Shaping a nanobody against a dodecin domain

We start with a nanobody of 126 residues whose three binding loops lie across the strands of its target, a dodecin domain-containing protein from Nitrososphaera. Every structure and every effect on binding here is inferred by computation, not observed.

The target: MVFKYIDILGESTKSFEDAVQNAITETAKTVKDIRTAEVMKMNAIVNSDKIVEYQAVVRVAFRVRRKEG

The starting nanobody: EVQLLESGGGLVQPGGSLRLSCAASGFNFDVYSISWVRQAPGKGPEWVSGINTSGDLIYYADSVQGRFTISRDNSKNTLYLQMNSLRAEDTAVYYCARSKYFSPEGFRNLDYFDSRGQGTLVTVSS

Backbone model:
């Protein structure tokens, strides 16, 4: 059993949690068996003293399944 | 407005060195992975090197391994490429390109780059 990792930027106008979920959701389009997500960095974009965007750089770990035979 | 501006290109003799810079503005530079991509005259684009957001993951094309060094300074919103031991085949326009996605398999897929600069010309000639 082997793990591989991808770094991906997740974005949201709602929250950091939603930004992380969006990163996982996007990764799931191309990989299977996601097991963990490590948040490497959080940033917020601020305009006029208000947060307008949440950003999370996420390292997603997934298992690589071996084929039968 | 997202902007990436390459500089530092020029004419250099074989065996010489150049340092390229890429100045980023209009976006949060430190949450993007960045790569150098080059295009030689009459050829398609070729990925050269990539660096993740923190700089703890770095990859090079086999053709430049050991001669080029990629780095970034997130406090200055700048990406660098130190090019040593330059060869005639390194002649190309060099672009910096940003990506939301960085993996061993994905960094070589040019479709993952969502913005690039205008490029800076490097000519290696006697």
């Amino acid at each position: 059993m082997v793990f591989k990792y991808i770094d991906i930027l997740g974005e949201s106008t709602k929250s950091f949690e939603d930004a992380v979920q969006n990163a996982i959701t996007e990764t799931a389009k191309t990989v299977k068996d996601i097991r963990t997500a490590e948040v490497m960095k959080m940033n917020a974009i601020v305009n006029s003293d208000k947060i307008v965007e949440y950003q999370a750089v996420v390292r997603v770990a997934f298992r690589v399944r071996r084929k039968e035979g | 407005e997202v902007q990436l501006l390459e500089s530092g290109g020029g004419l250099v003799q074989p065996g010489g060195s150049l340092r390229l810079s890429c100045a980023a503005s209009g976006f949060n530079f430190d949450v993007y992975s960045i790569s150098w991509v080059r295009q030689a005259p009459g050829k398609g684009p070729e990925w050269v090197s990539g660096i993740n957001t923190s700089g703890d993951l770095i990859y090079y094309a086999d053709s430049v391994q050991g001669r080029f060094t990629i780095s970034r300074d997130n406090s200055k919103n700048t990406l660098y490429l130190q090019m040593n031991s330059l060869r005639a085949e390194d002649t190309a326009v060099y672009y910096c390109a940003r990506s939301k996605y960085f993996s061993p398999e994905g960094f070589r897929n040019l479709d993952y780059f969502d913005s690039r600069g205008q490029g800076t010309l490097v000519t290696v000639s006697s």

Numbering runs sequentially along each chain, with no antibody scheme. In the binder's CDR3, K100 and F102 pair backbone to backbone with target L9 and D7. CDR1 covers target L9, K41 and Q55, while CDR2 meets D7, V57 and R59. Each round makes a swap in the current lead, the best design so far, and is judged against it.

1. We begin with E105L in CDR3, where the glutamate forms a salt bridge with target K4. The swap is expected to hurt. The variant cannot be placed reliably, so we can only infer that this design gets too little in return for the lost charge pair.

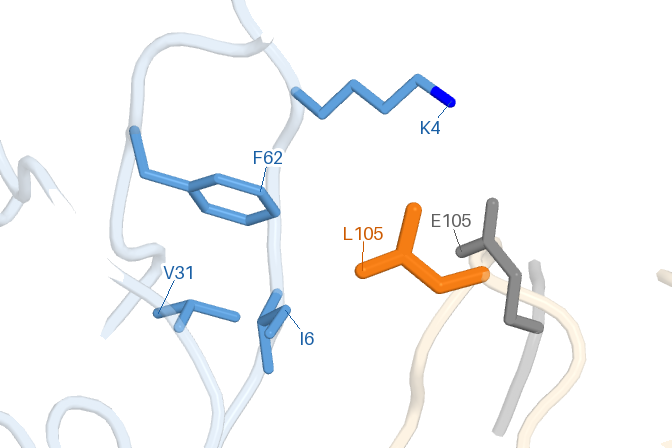
E105L near target K4, I6, V31 and F62, with the old side chain gray, the new one orange and target residues blue. These views use one predicted model apiece and draw its polar contacts as dashes; some don't hold up in repeat predictions, and the text doesn't count them.

2. N28R replaces a CDR1 asparagine that hydrogen-bonds to target Q55. By the model, this variant is less likely to bind. Its pose is uncertain, but arginine may be too long to reproduce that polar contact.

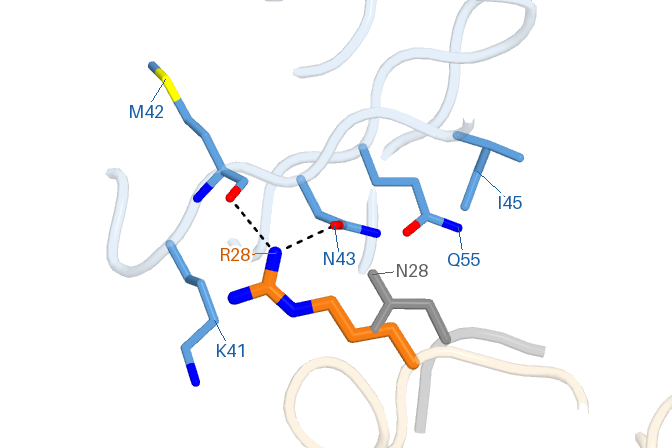
N28R beside target K41, N43, I45 and Q55.

3. In CDR2, L57F changes a leucine that only grazes target D7 and R59. It is predicted to be tolerated. The ring rests against R59 without evident benefit, so we keep leucine.

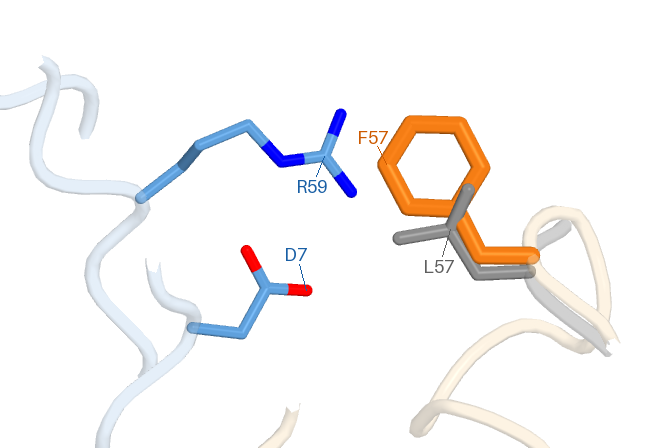
L57F with target D7 and R59.

4. Next door, D56E lengthens an acid that pairs with target R59. The result is inferior by the score. No dependable pose emerges; since the charge is unchanged, the extra methylene may simply fit poorly.

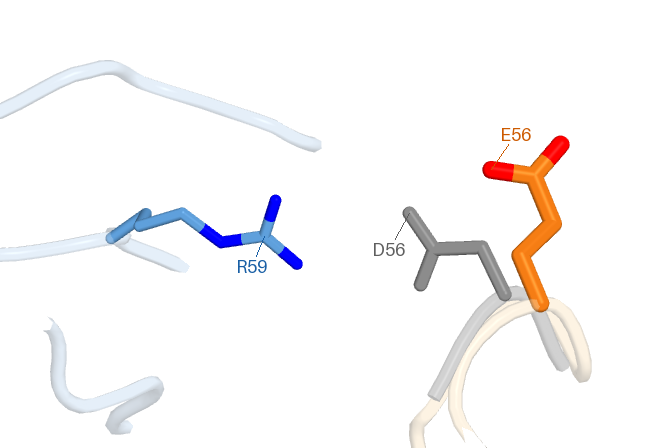
D56E near target R59, with the variant laid onto the earlier design's pose.

5. Y101T removes a CDR3 ring lying against target I6 and I8. This is expected neither to help nor to hurt. Threonine merely brushes I6, D7 and I8, suggesting that the ring's packing contributes little in this design. The starting nanobody remains the current lead.

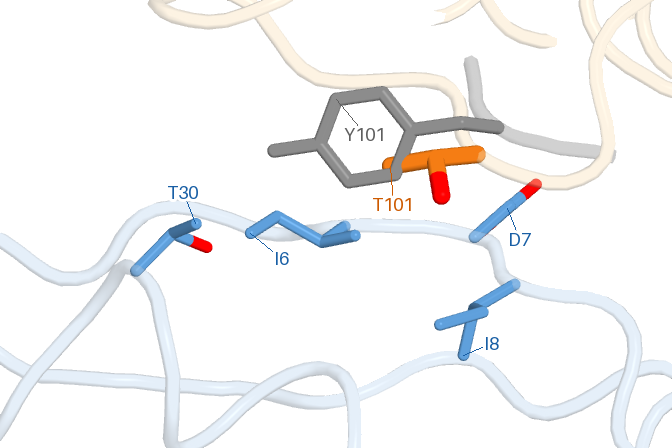
Y101T among target I6, D7, I8 and T30.

6. Now take T53F, at a CDR2 threonine that touches target V57. The swap is predicted to be advantageous, and we carry it forward. Phenylalanine keeps V57 and also reaches target M40 and K41, probably burying more nonpolar surface, which can include the hydrocarbon stem of a lysine.

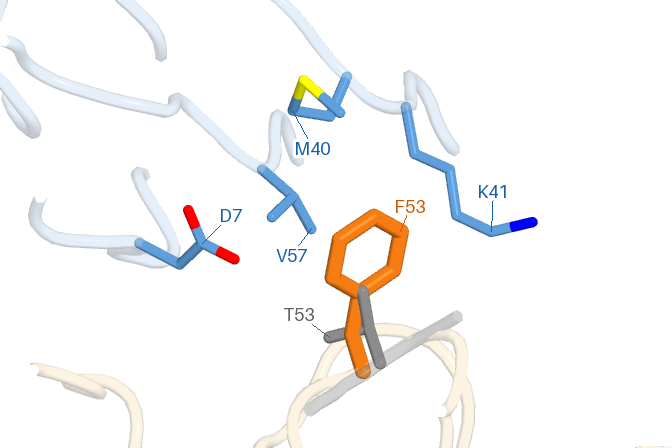
T53F facing target D7, M40, K41 and V57.

7. F53V trades that ring, with its contacts to target M40, K41 and V57, for a small branched side chain. The model makes binding less likely, and phenylalanine stays. We have no trustworthy pose, but hydrophobicity without reach seems insufficient.

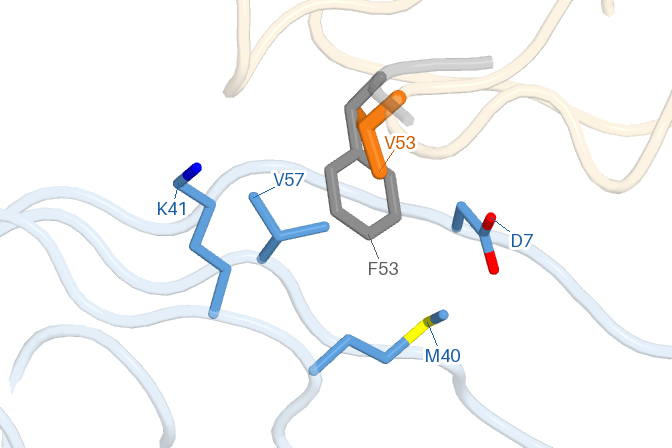
F53V facing target D7, M40, K41 and V57.

8. G106Y puts a side chain on a CDR3 glycine that has no lasting contact with the target. The variant is superior by the score and becomes the current lead. Tyrosine settles against target I6, V31 and F62, while binder Y101 leaves I6 to pack against and hydrogen-bond with target E26. Both the covered hydrophobic patch and this rearrangement may contribute.

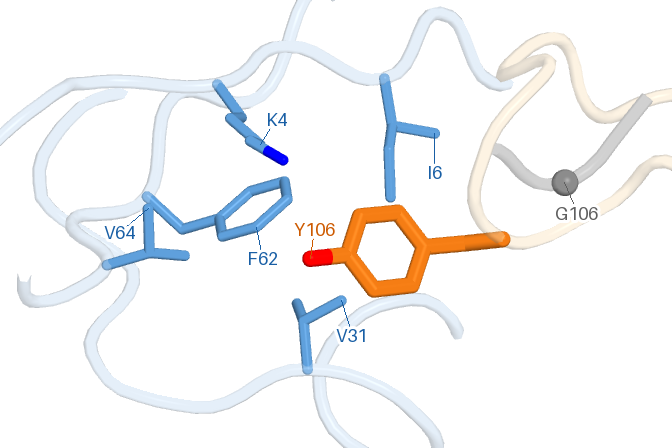
G106Y near target K4, I6, V31, F62 and V64.

9. Y101D replaces the tyrosine that now touches target I8 and bonds to E26. It is predicted to be severely damaging, and we keep tyrosine. Aspartate retains only I8; elsewhere, binder Y106 shifts from target V31 to T30, and binder E105 stops packing against K4. Since threonine is tolerated in round 5, the likely trouble is a negative charge near acidic E26, loss of the newly formed hydrogen bond, or both.

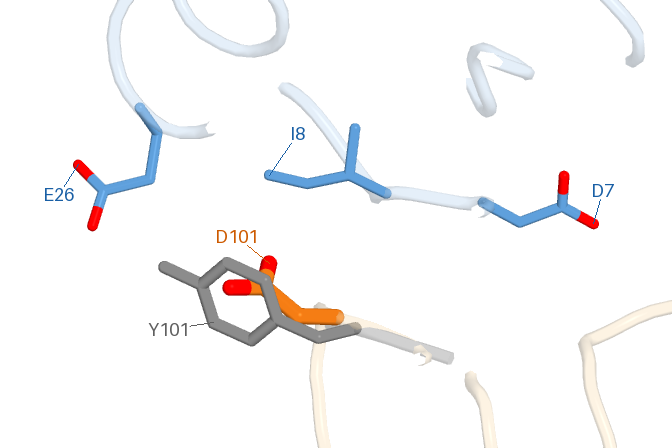
Y101D beside target D7, I8 and E26.

10. F107Y adds a hydroxyl to a CDR3 ring that leans on target I6 and T30. This is expected to hurt, so it is dropped. The tyrosine holds no stable contact, perhaps because its hydroxyl is costly to bury there.

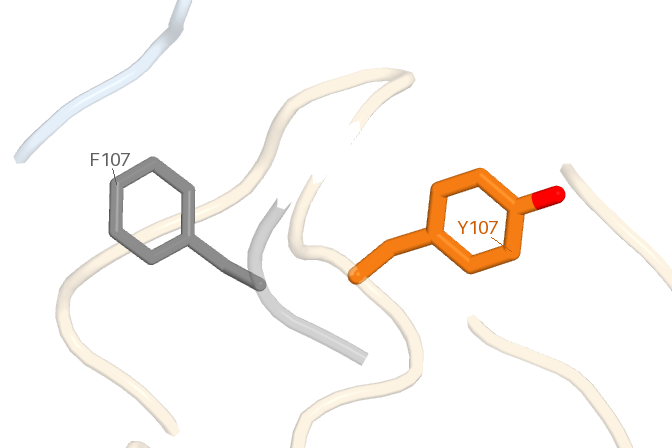
F107Y, with the old binder laid onto the new pose and no target residue near enough to draw.

11. Back in CDR1, V31M extends a valine nestled among target L9, K41 and V57. The two designs are level by the score, and valine stays. Methionine keeps those neighbors and adds target N43, Q55 and A56, but the cost of ordering a flexible chain may cancel the extra packing.

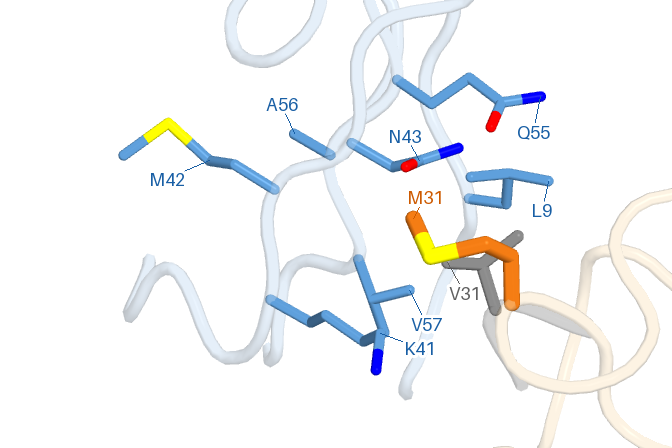
V31M among target L9, K41, N43, Q55, A56 and V57.

12. R108G strips away a CDR3 arginine with no persistent partner on the target. By the model, the variant is more likely to bind, and it becomes the current lead. Glycine has no partner either, though binder Y106 moves from target V31 to T30 and binder E105 loses its packing against K4. These contacts do not explain the gain; a freer loop is one possibility.

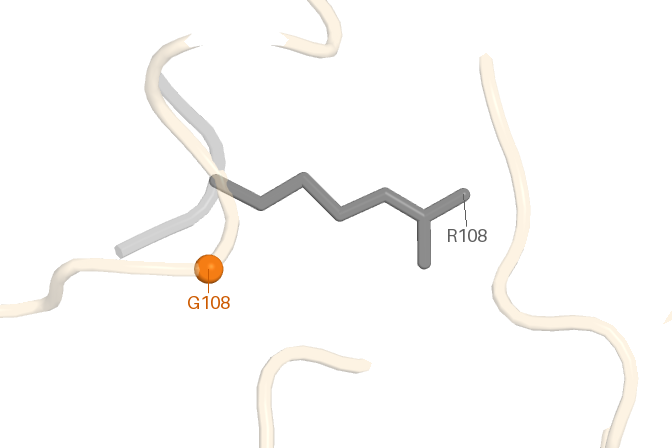
R108G, with no target residue near enough to draw.

13. Y106G restores the original glycine where tyrosine now touches target I6 and T30 and hydrogen-bonds to the latter. The result is far inferior by the score, so tyrosine remains. Glycine keeps none of these contacts, which supports the idea that this side chain anchors the loop between strand and helix.

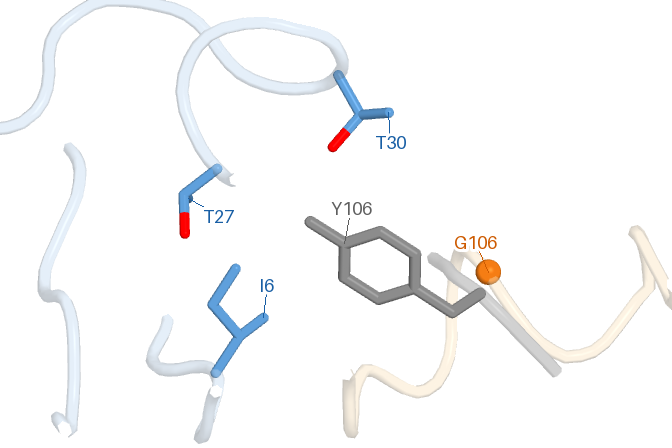
Y106G near target I6, T27 and T30.

14. D56G removes the CDR2 aspartate, which bridges to target R59 but also sits near the like charge of D7. The swap is predicted to be tolerated, though it is not adopted. Glycine makes no steady contact, so lost attraction and relieved repulsion may roughly balance.

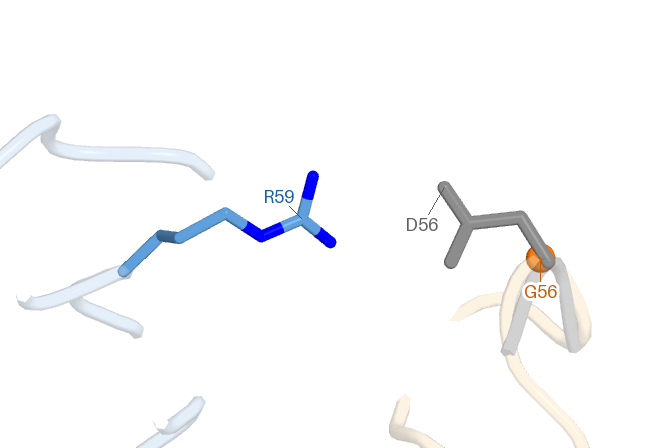
D56G beside target R59.

15. Y32T shrinks a CDR1 tyrosine resting on target L9. It is predicted to be damaging and is set aside. Threonine loses touch with the target, and binder K100 loses both its packing and its backbone bond with L9. Binder Y101 and S103 gain hydrogen bonds to the backbones of target E26 and Y5, apparently without compensating. The ring may help hold K100 in register.

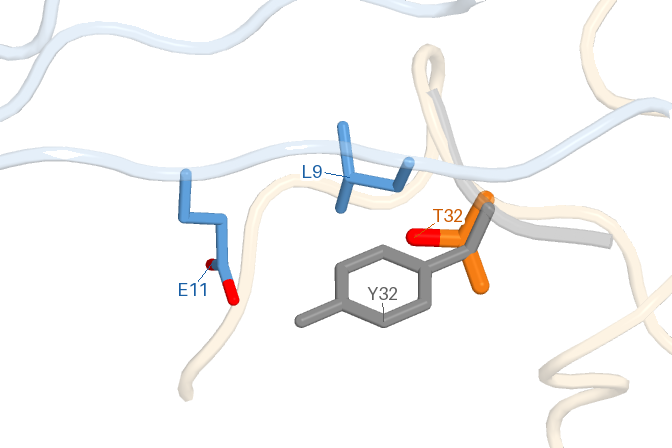
Y32T with target L9 and E11.

16. We return to E105L, with the glutamate now only skimming target K4 and F62. Here the swap is expected to help, and it joins the current lead. Leucine packs against target I6 and F62. Why the difference from round 1? There is no longer a salt bridge to sacrifice, and the remodelled loop probably presents leucine to the hydrophobic patch.

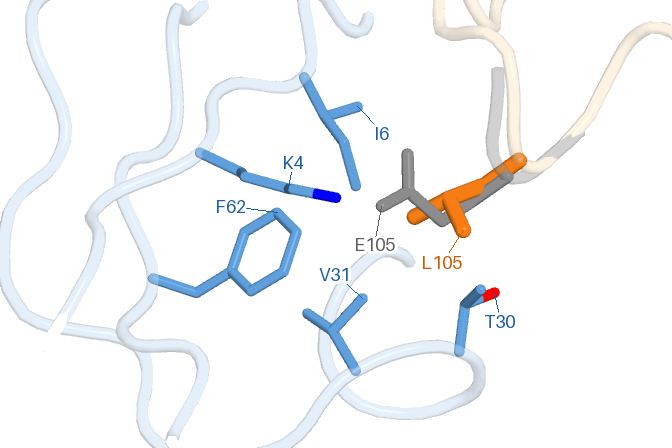
E105L near target K4, I6, T30, V31 and F62.

17. F53T puts threonine back where the ring spans target M40, K41 and V57. Binding is less likely, by the model, so phenylalanine is retained. Threonine reaches only V57, and binder N28 switches its hydrogen bond from target Q55 to N43. The ring's broader coverage still appears to matter.

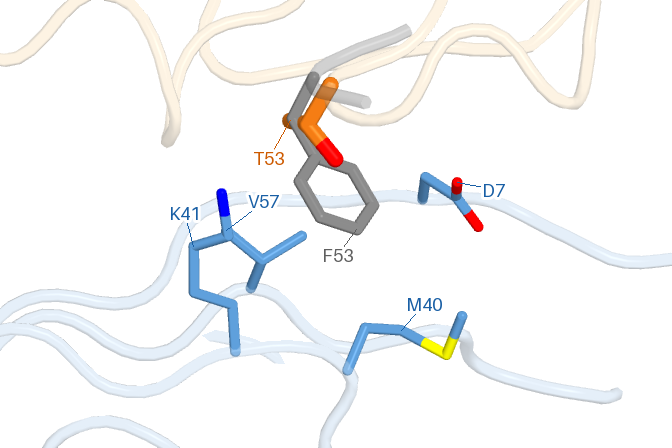
F53T facing target D7, M40, K41 and V57.

The best design overall comes from round 16 and carries T53F/E105L/G106Y/R108G. It is far superior to the start by the score, and its interface is predicted with confidence.

Its sequence: EVQLLESGGGLVQPGGSLRLSCAASGFNFDVYSISWVRQAPGKGPEWVSGINFSGDLIYYADSVQGRFTISRDNSKNTLYLQMNSLRAEDTAVYYCARSKYFSPLYFGNLDYFDSRGQGTLVTVSS

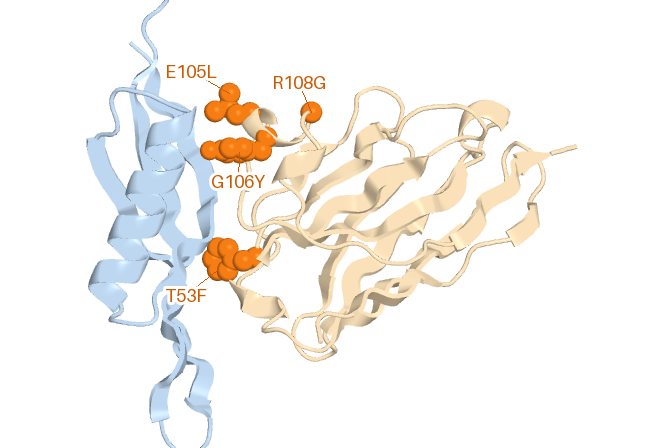
The whole final complex, with the target pale blue, the binder pale orange and the side chains that differ from the start as orange spheres.

So what does this target want? The predictions favor a CDR3 whose backbone, at K100 and F102, pairs with the target strand at L9 and D7, with hydrophobic packing on either side. On one side, binder position 53 does best with an aromatic ring spanning target M40, K41 and V57. On the other, they favor tyrosine at 106 against target I6 and T30, tyrosine at 101 reaching target E26, and glycine at 108. In that remodelled loop, leucine is preferred at 105, against target I6 and F62.

They also favor keeping binder Y32 over target L9, N28 by target Q55, and phenylalanine rather than tyrosine at 107. Extra bulk at binder 31 or 57 brings no predicted gain, and position 56 tolerates glycine but not glutamate. The swaps to avoid, by the model, are those that shrink the rings at 32 or 53 and, above all, those that put aspartate at 101 or strip the side chain from 106.